# Antibody substitutions at the surface of a GIY-YIG domain-containing protein

The surface covered by this antibody Fv ran from the N-terminal loop of its target, a GIY-YIG domain-containing protein, across a strand and a charged helix to the C-terminal tail. Every structure and binding call here came from prediction, and none from measurement.

Target sequence: MEEKKETIQKNYTYILKCSDGTLYTGWTNDLTKRLKAHNDGRGARYTKTRRPVALAYYESFCSKEEAMRREYEIKHLTRKEKEKLIQNQKENPA

Starting Fv: VH: QVQLVQSGAEVKKPGASVKVSCKAFGYTFGYAPLHWVRQAPGQGLEWVGWIRLFYGSTRYAQKFQGRVTMTRDTSISTAYMELSRLRSDDTAVYYCARENPRGIFLFYSWGQGTMVTVSS VL: DIQMTQSPSSVSASVGDRVTIACQASQYVDSEVNWYQQRPGKAPQLLIYKASTLHSGVPSRFSGSGSGTDFTLTINSLQPEDFATYYCQQVYYYPLTFGGGTKLEIK

This is the structural model for those sequences.
């Protein structure tokens, strides 16, 4: 079935919009499960008190290392810069 | 909305090398990789590999490993694919293609293609 | 490498017809299959990803289905602009591989 041959890994960097209007950045290998975890209060300390949260943006990567690096970069963007990412993705749907 | 513009057609002899360029217009390069795909005349599509433009990291199909080199120059938003030790069955149109950042390997934007002809 | 086998290699049809194109993977690829349309002399264009999700802007007369190894692209009520070559692509294993193509011709 699945072998030691290289399957393509799925990793994500994402931005959540929190109930207070703030933005939270994270990474995961399963976007659906991670969003549910945040909204169940099992995601992060920051989002637990700011539920519900909604997925506002994501990028996909073939490696965990790339997703984590991108998470670091996005966390260090200004609010305006993050909003540009979100808006650009809305204007360029998949 | 990225527009990808490739370099012009090339005619090469067996044993030579070719370097094809792909310049992005419109947006600054994102983190989504740029892919190279070729198509021999009258035939189907074949994936060559990808390069992450920001980091310079690459992945090649094993069939091309050792003969292909992908590079980029971030200052001019341009990616390159160089194929060495050319043979006649390398004759193809070479496309660059950009994947959608939301989906791995969704090639939603393609260059116009570069015809590379290898003949003696 | 995963071999993607498309059938038929060509098909003749009329405007208004319904056409189904098949793609079979040599190994399990989950639903990680994309479909592309290529007009003569042009680069391919993405139609469908994840086996069944239409790319933004693609007309609803296109649909895809399948999982595992067997996949189909269906075009309902063919239009003149749909006469092109269609390729499936698996994105589950490296290297990425495409089907051999199905050329859709008038008549």
């Amino acid at each position: 079935m699945e072998e030691k041959k290289e399957t393509i890994q799925k990793n994500y960097t994402y931005i959540l919009k929190c109930s207070d209007g703030t933005l939270y950045t994270g990474w995961t290998n399963d976007l659906t499960k991670r969003l549910k975890a945040h909204n169940d209060g099992r995601g992060a300390r920051y989002t637990k008190t700011r539920r519900p949260v909604a997925l506002a943006y994501y990028e996909s990567f073939c490696s965990k290392e790339e997703a984590m690096r991108r998470e670091y970069e996005i966390k260090h963007l200004t609010r305006k810069e993050k909003e540009k990412l979100i808006q650009n993705q809305k204007e360029n749907p998949a | 909305q990225v527009q990808l513009v490739q370099s012009g057609a090339e005619v090469k002899k067996p044993g030579a090398s070719v370097k094809v360029s792909c310049k992005a217009f419109g947006y600054t390069f994102g983190y989504a990789p740029l892919h190279w795909v070729r198509q021999a005349p009258g035939q189907g599509l074949e994936w060559v590999g990808w390069i992450r433009l920001f980091y310079g990291s690459t992945r090649y199909a094993q069939k091309f490993q050792g003969r292909v080199t992908m590079t980029r120059d971030t200052s001019i938003s341009t990616a390159y694919m160089e194929l060495s030790r050319l043979r006649s069955d390398d004759t193809a149109v070479y496309y660059c293609a950009r994947e959608n950042p939301r989906g791995i390997f969704l090639f939603y934007s393609w260059g116009q293609g570069t015809m590379v002809t290898v003949s003696s | 490498d995963i071999q993607m086998t498309q059938s038929p290699s060509s098909v003749s049809a009329s405007v208004g017809d319904r056409v189904t194109i098949a793609c079979q993977a040599s190994q399990y690829v989950d639903s990680e299959v994309n479909w592309y349309q290529q007009r003569p002399g042009k680069a391919p264009q993405l139609l469908i990803y994840k086996a069944s999700t239409l790319h933004s802007g693609v007309p609803s007369r296109f649909s895809g289905s399948g999982s595992g190894t067997d996949f189909t692209l269906t075009i309902n009520s063919l239009q003149p602009e749909d006469f092109a070559t269609y390729y499936c692509q698996q994105v589950y294993y490296y290297p990425l591989t495409f089907g051999g193509g199905t050329k859709l011709e008038i008549k």

Numbering is sequential along each chain and follows no antibody scheme. Binder residues are marked heavy or light, and all others belong to the target.

## The charged helix and neighbouring strand

Trial 1 made heavy Tyr27Lys + heavy Tyr55Lys. The first tyrosine grazed target Asn88 and Asn92, while the second lay against Arg69 and hydrogen-bonded to Glu73. The model rated the interface about as strong as the starting one, and neither substitution was kept. The lysines found no lasting partners, but heavy Phe54 settled against Arg69, perhaps compensating.

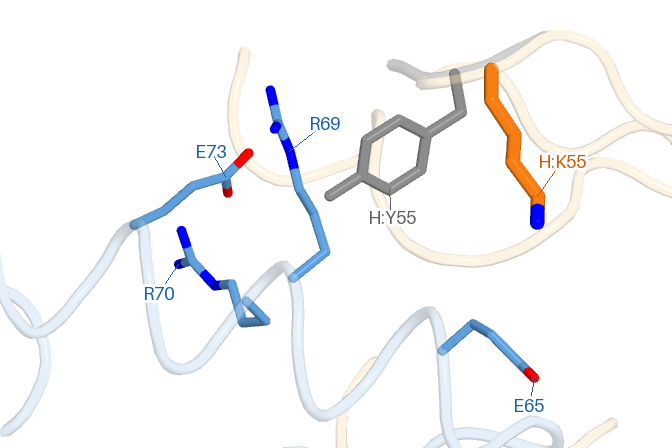
Heavy Tyr55Lys near target Arg69, Arg70 and Glu73, with the old side chain gray, the new one orange and target residues blue. In every panel, a dashed line is a polar contact in that particular model; the text goes by what most predictions agree on, which may be fewer bonds.

Trial 2 tested heavy Pro101Arg + heavy Gly103Ile in CDR-H3. The proline shared a backbone hydrogen bond with target Ser60, which the glycine only brushed. Binding was expected to stay level, so the starting design remained. The arginine kept the backbone bond and formed a salt bridge with Glu59, but its closeness to the positive Arg70 may have cancelled the benefit.

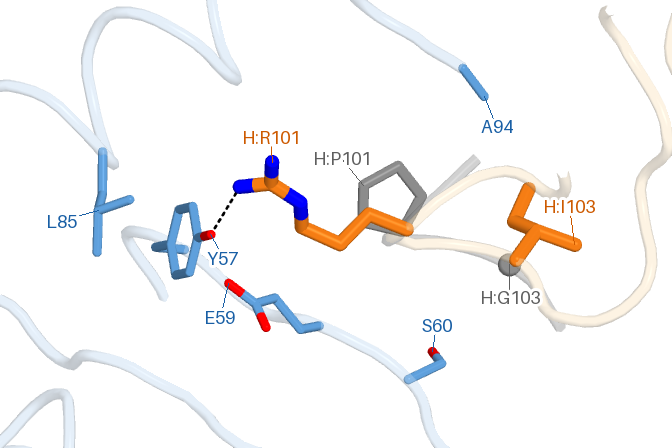
Heavy Pro101Arg + heavy Gly103Ile with target Glu59, Ser60 and Ala94.

Trial 3 made heavy Pro101Leu + heavy Arg102Gln. Beside the proline's bond to Ser60, the arginine made backbone hydrogen bonds to Tyr58 and Ser60 and rested against Tyr58, Gln89 and Ala94. The pair was flagged as probably tighter in the model and was carried forward. Leucine packed against Glu59 and added a second hydrogen bond to Ser60, plausibly through the backbone NH that proline lacks. Glutamine reached Pro93 and bonded to the Ala94 backbone. Neither could be credited alone.

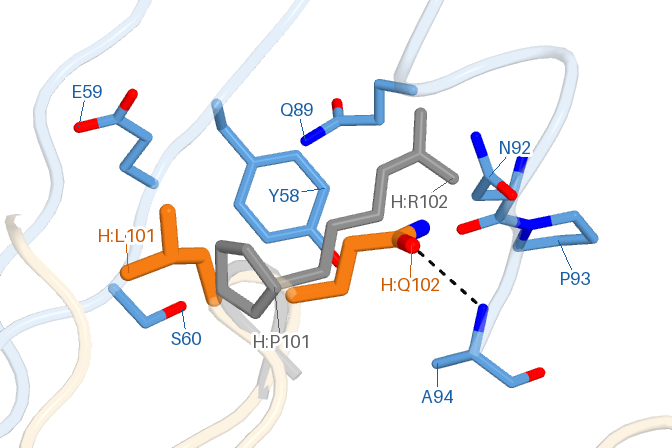
Heavy Pro101Leu + heavy Arg102Gln with target Tyr58, Glu59, Ser60, Gln89 and Ala94.

## The patch around target Ile8 and Phe61

Trial 4 combined heavy Glu99Gln + light Tyr92Leu. The glutamate had no stable target contact, whereas the tyrosine touched Thr7 and paired its backbone with that of Ile8. In this variant, predicted binding was far weaker than in the best design so far, and the pair was dropped. The complex could not be placed reliably, so contacts offered no explanation.

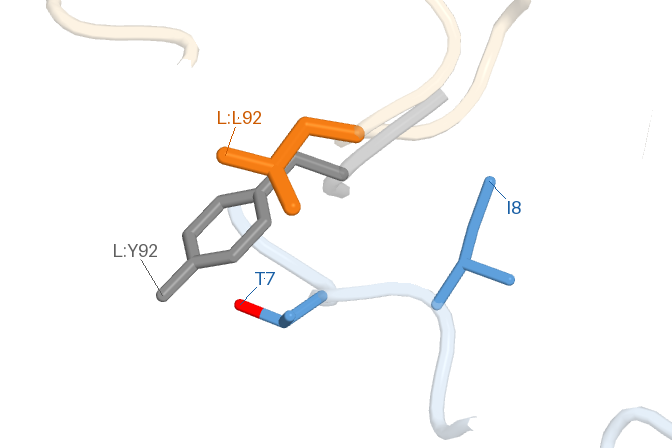
Light Tyr92Leu with target Thr7 and Ile8.

Trial 5 made heavy Ile104Val + heavy Phe105Met. The isoleucine sat against target Ser60 and Phe61, and the phenylalanine against Ile8 and Cys62. The predicted verdict was a large loss, and neither was kept. No dependable pose emerged. A flexible methionine may have been a poor replacement for a flat ring, though the two substitutions were not separated.

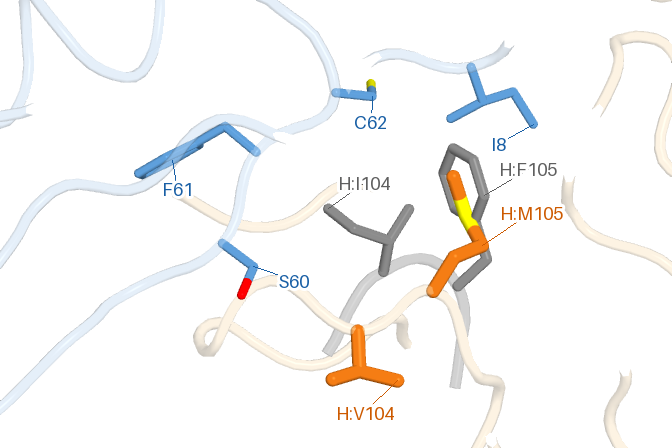
Heavy Ile104Val + heavy Phe105Met laid onto the earlier design's pose, with target Ile8, Ser60, Phe61 and Cys62.

Trial 6 paired heavy Phe105Met + light Tyr92Thr, replacing the ring on Ile8 and Cys62 and the ring on Thr7. Modelled affinity appeared lower than that of the best design so far, which stood. The pose was again uncertain. Methionine's presence in both this trial and the previous one cast suspicion on it, without isolating it.

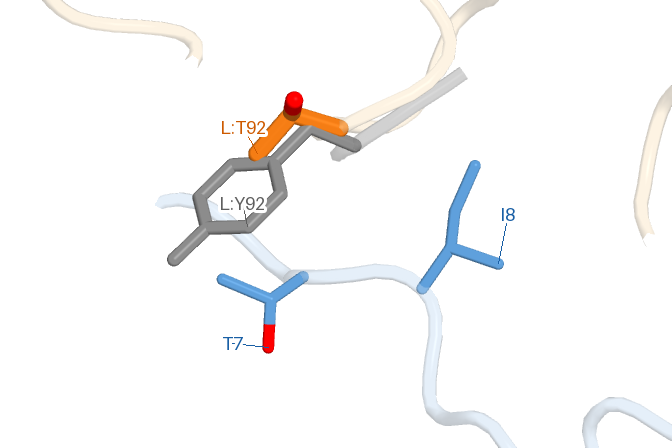
Light Tyr92Thr with target Thr7 and Ile8.

Trial 7 removed two hydroxyls through heavy Tyr31Phe + light Tyr93Phe. The heavy tyrosine touched Phe61, Arg70 and Glu73, hydrogen-bonding to the latter two, and the light one lay along Lys5, Glu6 and Thr7. The model left interface strength about unchanged, and the tyrosines stayed. The new rings kept much of the packing, suggesting that the lost hydrogen bonds contributed little.

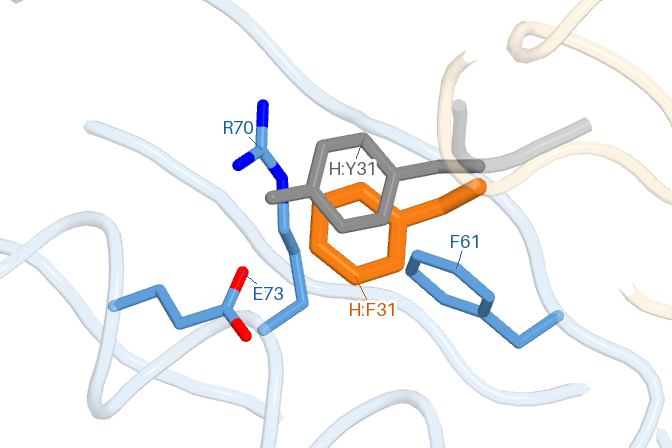
Heavy Tyr31Phe with target Phe61, Arg70 and Glu73.

Trial 8 made heavy Gly103Val + light Leu96Pro, at residues that only skimmed Ser60 and Ile8, respectively. Binding was expected to increase, and this became the best design so far. Valine still hardly met Ser60, and proline had no steady contact. Nearby, heavy Gln102 moved its backbone bond from Tyr58 to Ser60 and gained a hydrogen bond to Gln89, while heavy Leu101 lost its extra bond to Ser60. Both new residues restrict backbone motion, so an effect on loop shape was plausible.

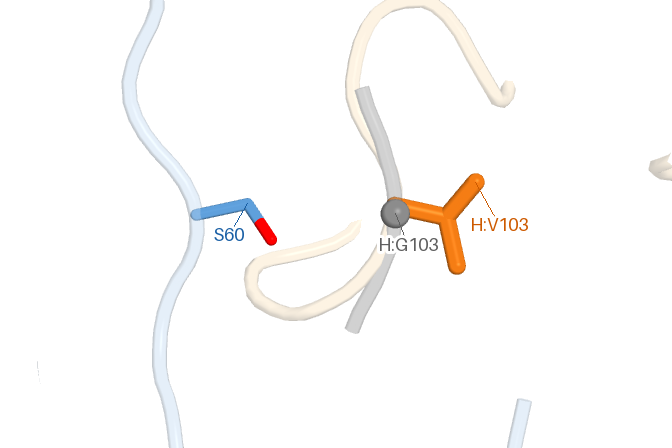
Heavy Gly103Val with target Ser60.

Trial 9 tested heavy Ile104Val + light Tyr92Leu. The isoleucine now touched Lys10, Ser60, Phe61 and Cys62, and the tyrosine still met Thr7 and Ile8. The prediction was probably indistinguishable from the best design so far, which was retained. Valine kept all four neighbours, and leucine kept the Ile8 backbone bond while losing Thr7. This tolerance pointed to heavy Glu99Gln and heavy Phe105Met as the likelier problems in trials 4 and 5, although the background had since changed.

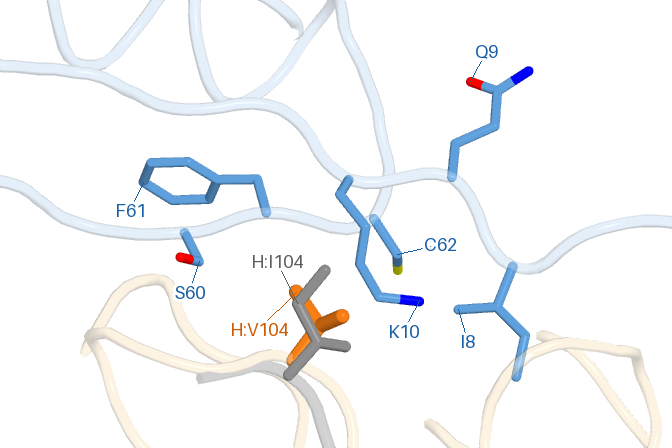
Heavy Ile104Val with target Lys10, Ser60, Phe61 and Cys62.

## The two ends of the target and the strand

Trial 10 introduced heavy Asn100Trp + light His55Val, where both original residues just reached the terminal Ala94. The modelled association was weaker than in the best design so far, and the pair was discarded. Tryptophan covered Asn92, Pro93 and Ala94, but Ala94 lost its packing with light Tyr49 and its backbone bond with light Ser56. The bulky ring may have displaced the tail.

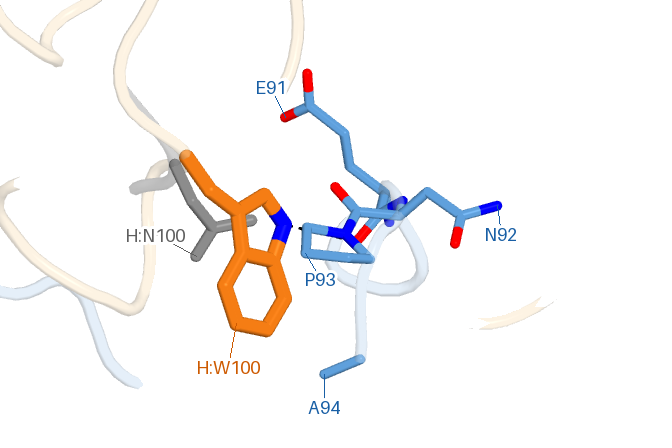
Heavy Asn100Trp with target Asn92, Pro93 and Ala94.

Trial 11 made heavy Gln102Gly + heavy Ile104Pro. The glutamine engaged Tyr58, Ser60 and Gln89, and the isoleucine spanned Lys10 and Ser60 through Cys62. The computed verdict was a large loss, so both were dropped. Glycine made only a backbone bond to Tyr12, proline touched only Lys10, and light-chain contacts with Ala94 disappeared. Removing one side chain and constraining the backbone nearby probably spoiled the loop's fit along the strand.

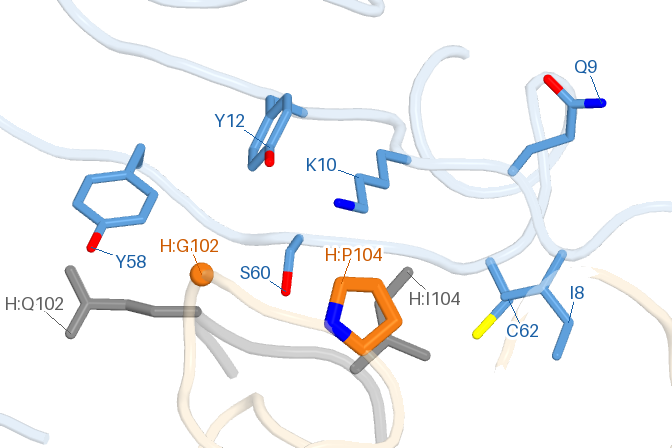
Heavy Gln102Gly + heavy Ile104Pro with target Lys10, Tyr12, Tyr58 and Ser60.

Trial 12 combined heavy Leu101Lys + light Tyr93Asn. The leucine was backbone-bonded to Ser60, and the tyrosine leaned on Lys5 and Thr7. Predicted affinity seemed the same, and neither was adopted. Lysine preserved the Ser60 bond, consistent with a mainly backbone role there. Asparagine touched Glu6 and hydrogen-bonded to Thr7, perhaps making up for lost aromatic packing.

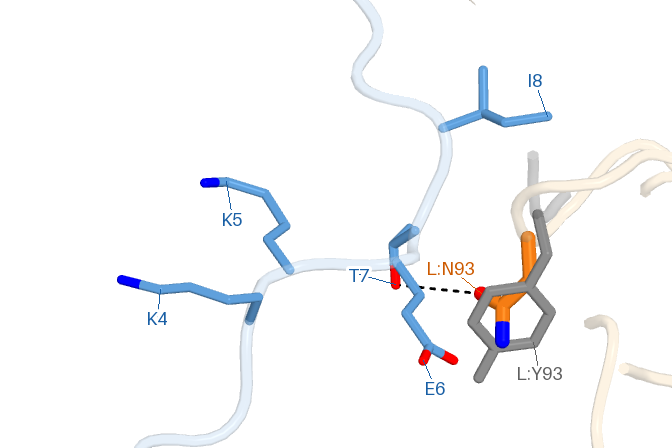
Light Tyr93Asn with target Lys5, Glu6 and Thr7.

Trial 13 made heavy Gln102Ile + heavy Phe105Glu, replacing the partner of Tyr58, Ser60 and Gln89 and the ring on Ile8. The model indicated a greatly weakened interface, and the pair was rejected. No trustworthy pose was found. On chemical grounds, isoleucine could not offer glutamine's side-chain hydrogen bonds, and a carboxylate was probably a poor neighbour for nonpolar Ile8.

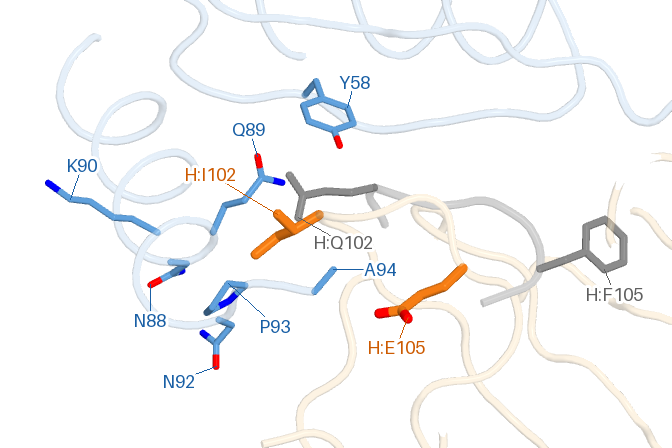
Heavy Gln102Ile + heavy Phe105Glu laid onto the earlier design's pose, with target Tyr58, Gln89 and Ala94.

Trial 14 tested heavy Asn100Trp + light Ser56Met. The asparagine grazed Ala94, and the serine bonded to it backbone to backbone. Binding was expected to decrease relative to the best design so far, which remained. Tryptophan contacted Pro93 and Ala94, and methionine met Pro93, but Ala94 lost the same two light-chain contacts as in trial 10. The repetition implicated tryptophan, though it was never tested alone.

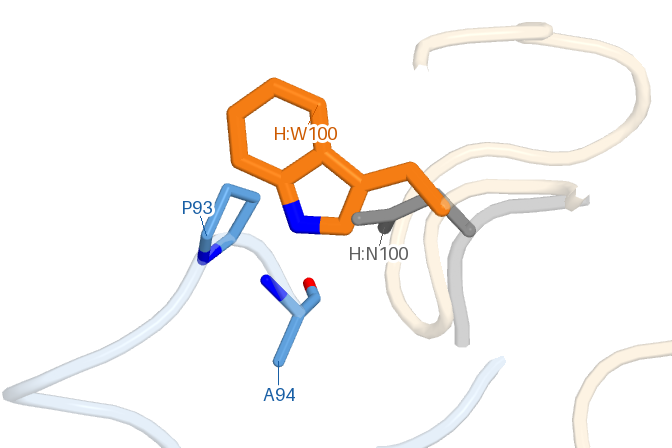
Heavy Asn100Trp with target Pro93 and Ala94.

Trial 15 made light His55Ile + light Tyr93Leu. The histidine brushed Ala94, and the tyrosine rested on Lys5 and Thr7. The model flagged the pair as probably looser, and it was not kept. Both replacements retained those contacts, but heavy Tyr31 lost its bond to Arg70, light Tyr92 left Thr7, and heavy Gln102 traded its Gln89 bond for one to Ala94. The contacts did not reveal which substitution was responsible.

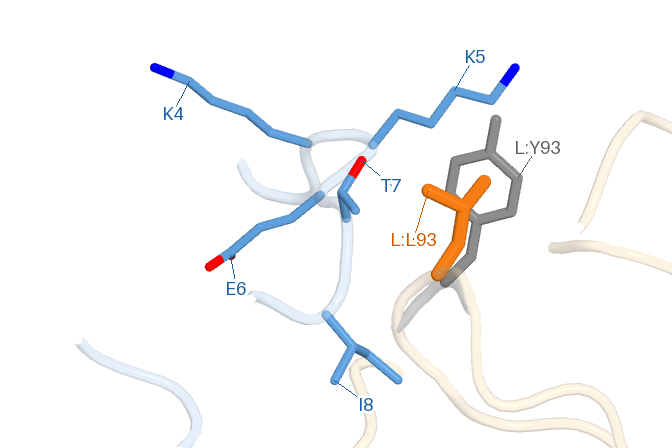
Light Tyr93Leu with target Lys5, Glu6 and Thr7.

Trial 16 paired heavy Ile104Val + heavy Leu106Met. The isoleucine lay against Lys10 and Ser60 through Cys62, while the leucine had no persistent target contact. Predicted binding was stronger than in the best design so far, and both were carried forward. Methionine reached Ala94, valine gave up Cys62 as heavy Trp50 picked it up, and light Pro96 met Ile8. Since valine had been part of a neutral pair in trial 9, methionine's longer reach was a plausible but unproven cause.

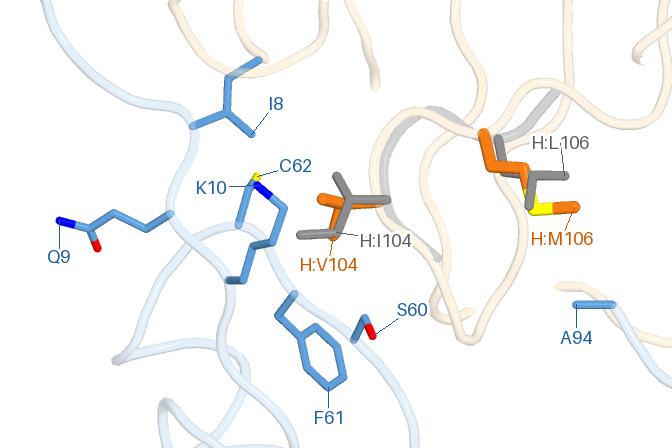
Heavy Ile104Val + heavy Leu106Met with target Lys10, Ser60, Phe61, Cys62 and Ala94.

## Charges on the helix and N-terminal loop

Trial 17 made heavy Arg52Asn + heavy Tyr55Asp. The arginine formed a salt bridge with Glu66, and the tyrosine touched Arg69 and bonded to Glu73. The predicted verdict was neutral, and neither was kept. Asparagine hydrogen-bonded to Glu66, while aspartate formed a salt bridge with Arg69, which heavy Phe54 also contacted. One ion pair had apparently replaced another of similar value.

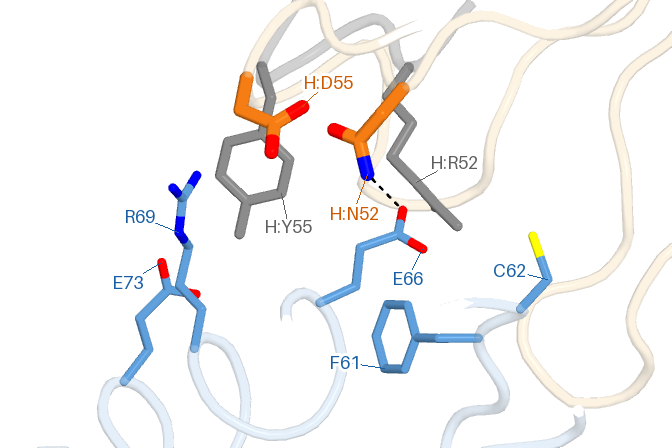
Heavy Arg52Asn + heavy Tyr55Asp with target Glu66, Arg69 and Glu73.

Trial 18 combined heavy Phe105Gly + light Tyr92Glu. The phenylalanine covered Ile8, and the tyrosine touched Thr7 and bonded to the Ile8 backbone. Computed affinity appeared lower, and the pair was dropped. Glutamate kept the backbone bond and gained a salt bridge with Lys10, but glycine made no lasting contact. The new ion pair probably could not repay the lost packing.

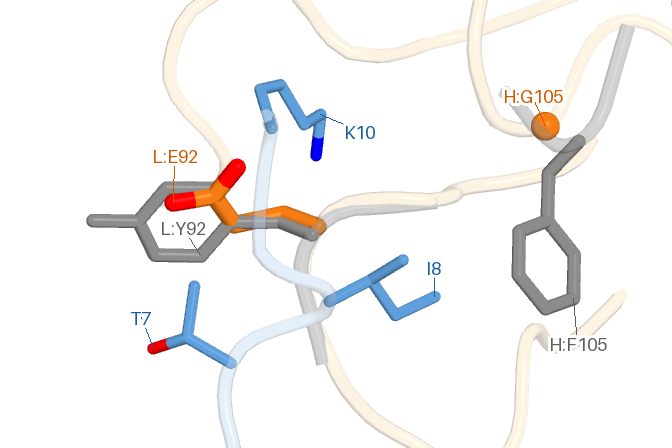
Heavy Phe105Gly + light Tyr92Glu with target Thr7, Ile8 and Lys10.

## The whole interface

The overall best design came from trial 16 and carried heavy Pro101Leu + heavy Arg102Gln + heavy Gly103Val + heavy Ile104Val + heavy Leu106Met + light Leu96Pro. It was predicted to be far better than the start, with moderate confidence in its interface.

Final Fv: VH: QVQLVQSGAEVKKPGASVKVSCKAFGYTFGYAPLHWVRQAPGQGLEWVGWIRLFYGSTRYAQKFQGRVTMTRDTSISTAYMELSRLRSDDTAVYYCARENLQVVFMFYSWGQGTMVTVSS VL: DIQMTQSPSSVSASVGDRVTIACQASQYVDSEVNWYQQRPGKAPQLLIYKASTLHSGVPSRFSGSGSGTDFTLTINSLQPEDFATYYCQQVYYYPPTFGGGTKLEIK

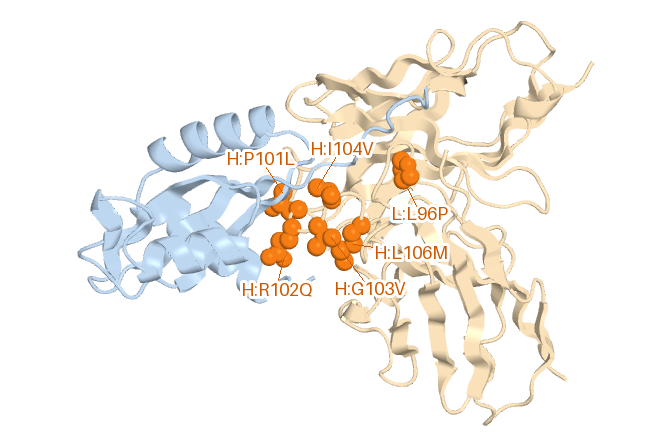
The final complex, with the target pale blue, the binder pale orange and side chains that differ from the start as orange spheres.

The predictions favored a CDR-H3 whose backbone bonded to target Ser60, with leucine or lysine at heavy 101, glutamine at heavy 102 against Tyr58 and Gln89, and a branched nonpolar residue at heavy 104 against Phe61. They also favored phenylalanine at heavy 105 over Ile8, methionine at heavy 106 reaching Ala94, and heavy Val103 together with light Pro96.

Light 92 and light 94 held the N-terminal loop through backbone bonds, while light Tyr49 and light Ser56 held the tail. The helix was more permissive, accepting either tested aromatic at heavy 31 and alternative polar residues at heavy 52 and heavy 55.

The predictions disfavored every pair that replaced heavy Phe105, heavy Gln102, heavy Glu99 or light His55, or that put tryptophan at heavy 100 or proline at heavy 104. All of these were tested in pairs, so the blame on any one position remained an inference.